Engineer: An exposed tyrosine on a helix marks this site, on a putative bacterial toxin of the PIN family. The binder is a nanobody, numbered sequentially along its chain.

Target: MKVVLDSNIYIAAFSSRGLCSSLFELCLDSTTILISEHIISEVSKNLIKKIKLPADKTNDIIIYLREQCIVKGYKKLSEKVCRDADDDNILALACDNRADYIITGDKDLLVLKKFDLIPIIDPREFWIIIKSKEGNSKNTMN

Starting binder: QVQLQESGGGLVQPGGSLRLSCAASGTSSTQIFMGWYRQAPGKERELVASIILDIVTNYAESVEGRFTISRDNVKNTLYLQMNSLKPEDTAMYYCRDVGTKSWGQGTQVTVSS

In silico complex, binder last:
Amino acid sequence: MKVVLDSNIYIAAFSSRGLCSSLFELCLDSTTILISEHIISEVSKNLIKKIKLPADKTNDIIIYLREQCIVKGYKKLSEKVCRDADDDNILALACDNRADYIITGDKDLLVLKKFDLIPIIDPREFWIIIKSKEGNSKNTMN
Amino acid sequence: QVQLQESGGGLVQPGGSLRLSCAASGTSSTQIFMGWYRQAPGKERELVASIILDIVTNYAESVEGRFTISRDNVKNTLYLQMNSLKPEDTAMYYCRDVGTKSWGQGTQVTVSS
């Protein structure tokens, strides 16, 4: 299963305890995480500027993301889809690399529900989906 | 590849405390996301606590407020301080490097009167 995580999922995962850090752990264990240089750049910038992490700790996180995720390029979308151009980069990454899910808390992406047959879902919904599949592999479940 | 070795388990009375240690060897750059897991007899292995660097910690609801995860980056050692232990905390405890999916051998914690 191939997944694309929005930049804000990483920022939340590395800055506070909660669903996003638990989801990131689950994705490392059970999925292939597709990431772009654009997402890496946004994560790095926001960890330093907004979260105020030291540059050395931020660099360690970036090295870790490059090691644990699959860094992919993509073709830009032929037309603007979202109000924020950064959101279009998420869609392009997922579409061009045939991701199975796009996980985001961004309402502008979530309102699309899917893009190029790829579901766009929030972290809570994806957590339920992946935990249900783990239960099915070990136990009979619906 | 990382190699993990747990220690500090044992028999303890309810309300007691234990400190688990996990010595990690290998490249430190791959040991960013670490965790403690446990498996009780007849149950599935579950997350107890996780830590990213020394910044973000997560705890299972059943242990929050009683257990504390920490790490010493100089010694390359992960810790789990377990306070106010209960019989339901009885399990084999495992250290894990989440990124490399490496497991330690486990250390037994038994809480009984």

Analyst: That is the target's Tyr64. All the structures and effects we discuss are computed predictions, not measurements.

Engineer: The first mutant combines T30Y, I55A, N58L and K101N. The binder's Thr30 grazes Tyr64 and Glu67, Ile55 touches Leu53 and Lys57, and Lys101 touches Asp29. Its Asn58 meets Arg17 and hydrogen-bonds to Ser21 and the Gly18 backbone. Is the mutant predicted to bind less well?

Analyst: Yes, less well, so the starting design stays. No reliable pose emerges, and no single substitution can be blamed.

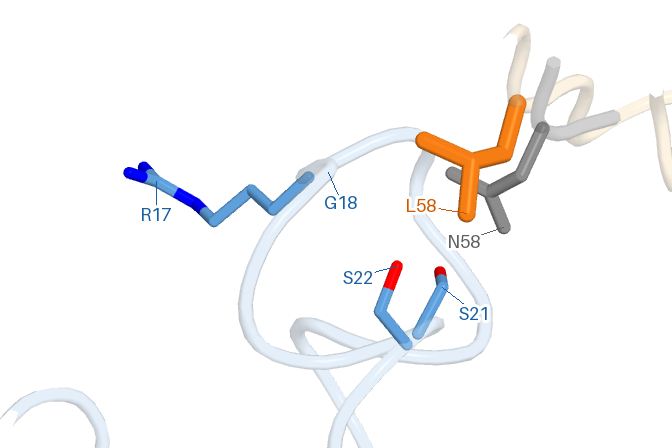
N58L beside target Arg17, Gly18, Ser21 and Ser22, with the old side chain gray, the new one orange and target residues blue. Only one of the repeated predictions is pictured each time, with dashes for its possible hydrogen bonds; a bond that most other predictions lack is treated as absent in the text.

Engineer: The binder's Leu53, in CDR2, rests against the target's Lys57 and Ile61. Which way does L53Y move predicted binding?

Analyst: Upward, making it the running best. Tyrosine keeps Lys57 and both contacts and hydrogen-bonds to Asp60. A polar-tipped ring probably suits these charged neighbors, although the binder's Asn58 loses its bond to Gly18.

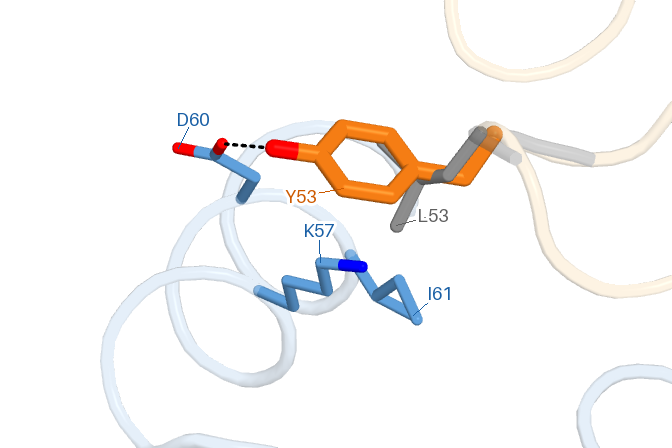
L53Y with target Lys57, Asp60 and Ile61.

Engineer: Phe33, in CDR1, lies against the target's Phe24 and Glu25. Good or bad for predicted binding: F33V?

Analyst: Very good, and it carries forward. Valine keeps both contacts and adds Leu28 and Tyr64, while the binder's Ile52 gains Ser21 and Glu25. The smaller side chain may let the surfaces settle together, outweighing losses that include the framework Tyr37 hydrogen bond to Glu25.

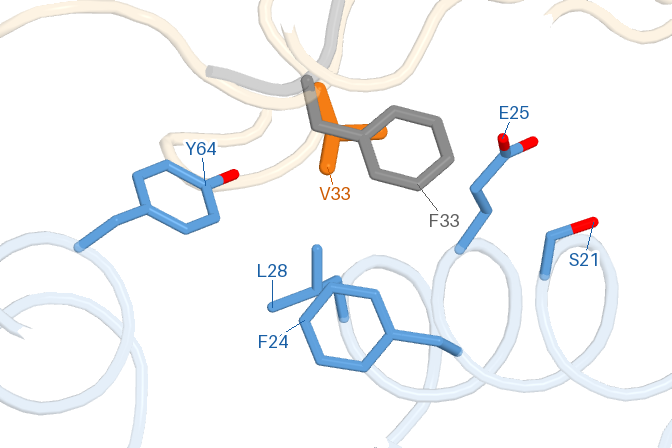
F33V with target Ser21, Phe24, Glu25, Leu28 and Tyr64.

Engineer: The binder's Tyr53 now touches Lys57, Asp60 and Ile61, hydrogen-bonding to Asp60. Would Y53V be a step backward?

Analyst: Yes, predicted binding worsens. Valine retains only Ile61, which suggests that this position needs tyrosine's reach and hydroxyl.

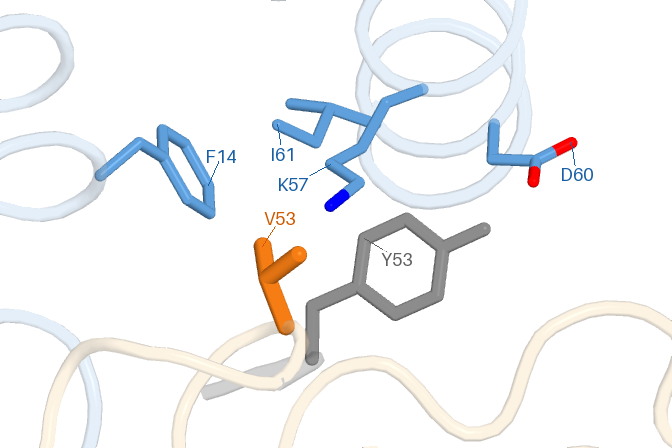
Y53V with target Phe14, Lys57, Asp60 and Ile61.

Engineer: Next door, Asp54 forms a salt bridge with the target's Lys57. How would you classify binding with D54Y?

Analyst: Decreased, in the prediction. Tyrosine still leans on the lysine, but a neutral ring apparently cannot replace the charge pairing.

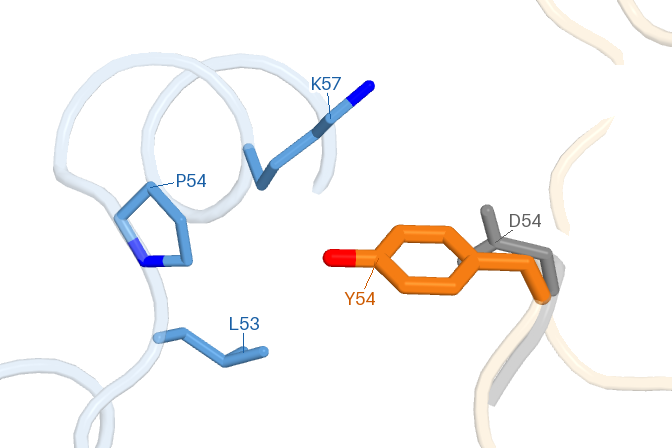
D54Y with target Leu53, Pro54 and Lys57.

Engineer: Val56, also in CDR2, sits against the target's loop residues Ser16 and Arg17. Is the binder improved by V56F?

Analyst: It appears not; predicted binding is far worse. Phenylalanine adds Phe14 and Ser15, but the binder's Ile52 loses Glu25 and its Gly99 loses a backbone hydrogen bond to Tyr64. The bulk may shift the whole binder.

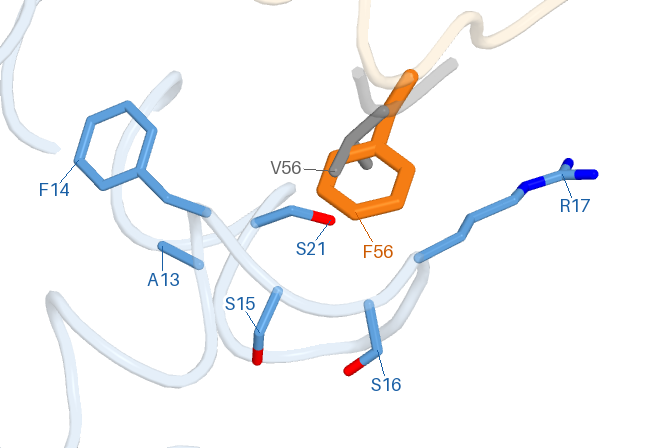
V56F with target Ala13, Phe14, Ser15, Ser16, Arg17 and Ser21.

Engineer: Take T30S, Q31I, V98F and T100S together. In CDR1, Thr30 brushes the target's Asp60 and Tyr64, and Gln31 has no steady partner. In CDR3, Val98 touches Leu28 and Asp29, and Thr100 skims Gln68. Would this mutant bind less well than the running best?

Analyst: No, it is predicted to bind better, and all four carry forward. Ser30 lies against Tyr64 and hydrogen-bonds to Glu67 through both backbone and side chain. Phe98 spans Glu25, Leu28 and Asp29, while Ile31 and Ser100 make no lasting contact. The new bonds and broader packing may both help, but the credit cannot be divided.

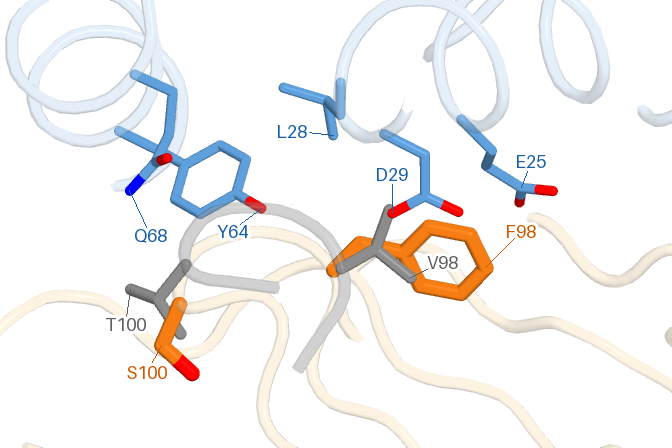
V98F and T100S with target Glu25, Leu28, Asp29, Tyr64 and Gln68.

Engineer: The binder's Val56 now touches Phe14, Ser15, Ser16 and Arg17. What direction does binding take with V56L?

Analyst: Sharply downward, as modelled. Leucine misses Ser15, and the binder's Asn58 loses Arg17 and its bond to Gly18. Even a slightly longer side chain seems to disturb the fit against this loop.

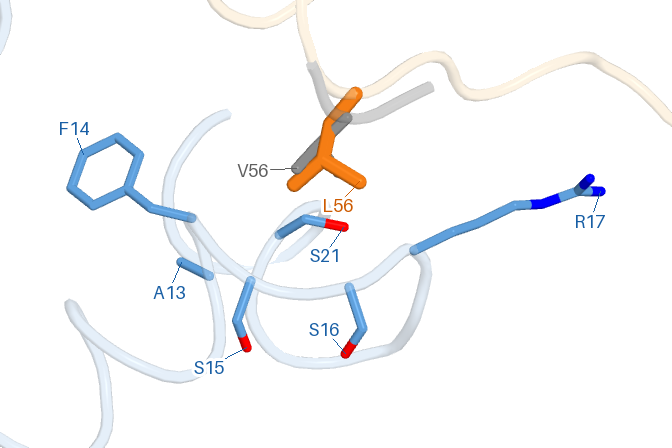
V56L with target Ala13, Phe14, Ser15, Ser16, Arg17 and Ser21.

Engineer: Ser50, in CDR2, hydrogen-bonds to the target's Glu25. Is S50I good or bad?

Analyst: Very bad for predicted binding. Isoleucine touches Glu25 without bonding to it, and the binder's Val33 loses that contact. Crowding a carboxylate with hydrocarbon while removing its partner is probably costly.

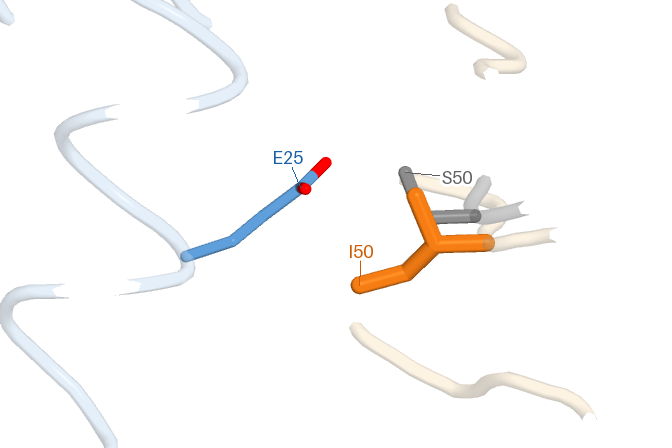
S50I with target Glu25.

Engineer: Ile32, in CDR1, rests on the target's Tyr64. Would I32A set the binder back?

Analyst: Yes, computed binding worsens. Alanine hardly reaches the ring. The binder's Ser30 and Ile31 find new contacts around Asp60, but Ser30 loses a hydrogen bond to Glu67 and Gly99 loses its bond to Tyr64. Isoleucine's bulk likely steadies this region.

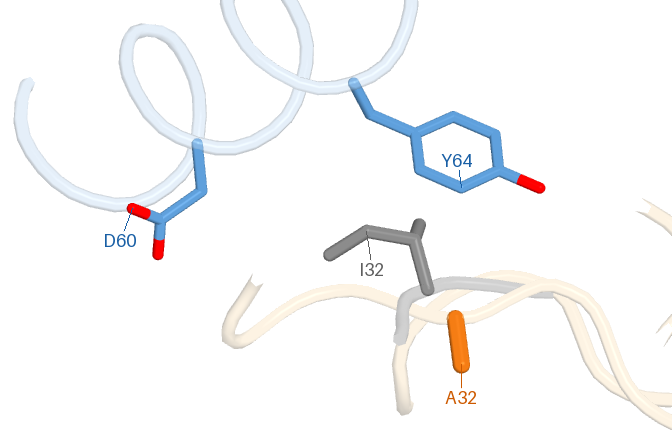
I32A with target Asp60 and Tyr64.

Engineer: Ile55, in CDR2, touches the target's Leu53. With I55P, is binding increased, decreased or unchanged?

Analyst: Greatly decreased, by prediction. Proline makes no steady contact, and the binder's Asp54 loses its salt bridge to Lys57, despite gains elsewhere. Proline's constrained backbone may distort the loop.

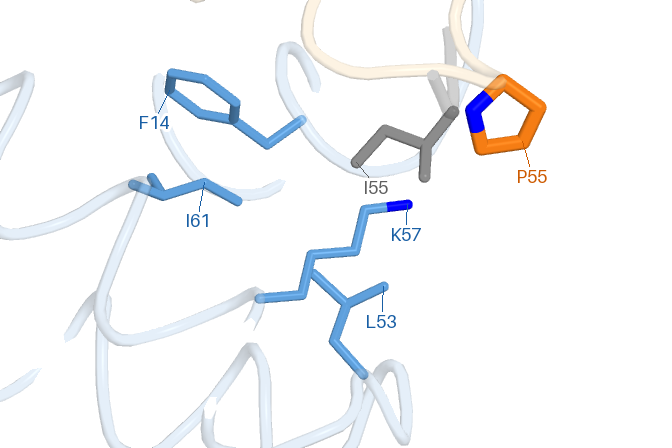
I55P with target Phe14, Leu53, Lys57 and Ile61.

Engineer: Now S29T, V33F, Y53W and V56G. The binder's Ser29 grazes Glu67, and Val33 meets Glu25, Leu28 and Tyr64. Its Tyr53 touches Lys57 and bonds to Asp60, while Val56 covers Phe14 through Arg17. Does the combination improve the binder?

Analyst: It appears not; predicted binding falls steeply, with no dependable pose to inspect. It reverses the helpful F33V, but any of the four could contribute.

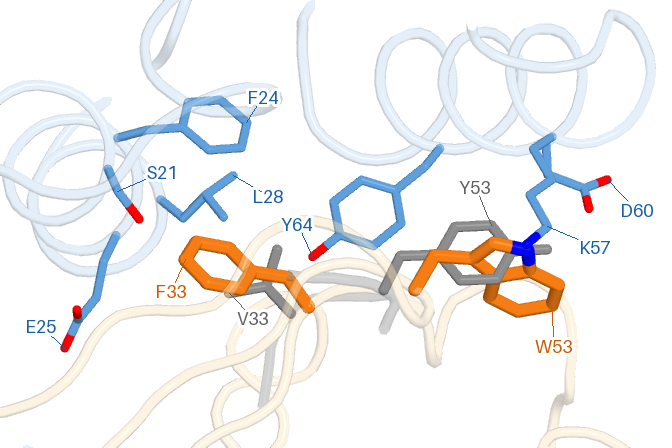
V33F and Y53W with target Ser21, Phe24, Glu25, Leu28, Lys57, Asp60 and Tyr64.

Engineer: Asn58, in CDR2, touches the target's Arg17 and hydrogen-bonds to Ser21 and the Gly18 backbone. Would N58Q bind less well?

Analyst: No, about as well in the prediction, so Asn58 stays. Glutamine keeps Arg17 and the Gly18 bond, rests against Ser21 and bonds to Ser22 instead. Either amide seems to serve this polar patch.

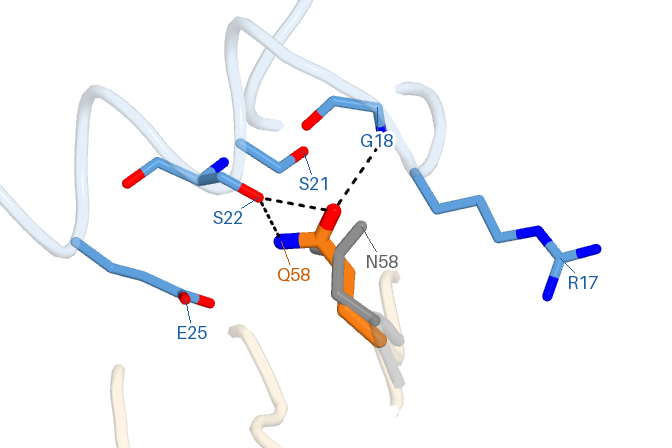
N58Q with target Arg17, Gly18, Ser21, Ser22 and Glu25.

Engineer: Back at the binder's Val56, lying along Phe14 through Arg17, which way does V56A take binding?

Analyst: Downward, the prediction says. Alanine keeps only Ser16, and the binder's Asn58 loses Arg17, though a few contacts appear elsewhere. With phenylalanine and leucine faring worse still, the space seems sized for valine.

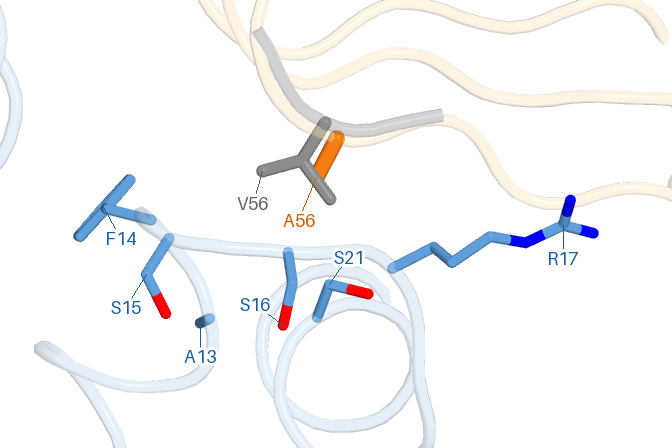
V56A with target Ala13, Phe14, Ser15, Ser16, Arg17 and Ser21.

Engineer: And I55M, where the binder's isoleucine touches the target's Leu53: good or bad?

Analyst: Neither, as modelled, so Ile55 stays. Methionine makes the same contact, suggesting that another sizeable hydrophobic side chain can do the job.

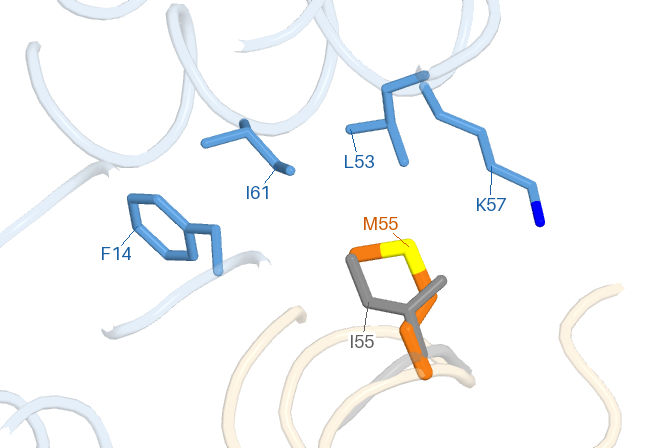
I55M with target Phe14, Leu53, Lys57 and Ile61.

Engineer: Which design is best overall?

Analyst: The one carrying T30S, Q31I, F33V, L53Y, V98F and T100S. It has a confidently modelled interface and is predicted to bind far better than the start.

Final binder: QVQLQESGGGLVQPGGSLRLSCAASGTSSSIIVMGWYRQAPGKERELVASIIYDIVTNYAESVEGRFTISRDNVKNTLYLQMNSLKPEDTAMYYCRDFGSKSWGQGTQVTVSS

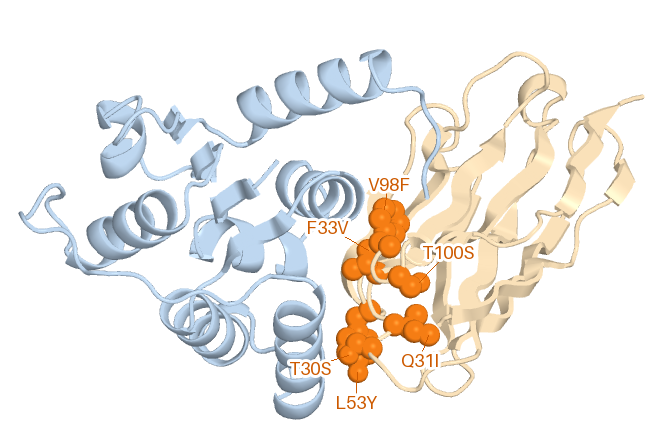
The whole final complex, with the target pale blue, the binder pale orange and side chains that differ from the start as orange spheres.

Engineer: So what does this target want from a binder?

Analyst: The predictions favor closely fitted hydrophobic side chains: Ile32 on the target's Tyr64, compact Val33 between Glu25, Leu28 and Tyr64, Val56 along Phe14 through Arg17, and isoleucine or methionine at binder position 55 against Leu53.

They also favor polar partners from the binder: Ser50 for Glu25, Tyr53 for Asp60, Asp54 for Lys57, and an amide at position 58 near Gly18. Ser30 and Phe98 are supported only as part of a group. The binder's Glu64 and Arg96 form salt bridges with Arg17 and Asp29, though neither is varied.

On the binder, the predictions argue against phenylalanine at 33, resizing Val56, shrinking Ile32 or Tyr53, proline at 55, and giving up the hydroxyl at 50 or the charge at 54.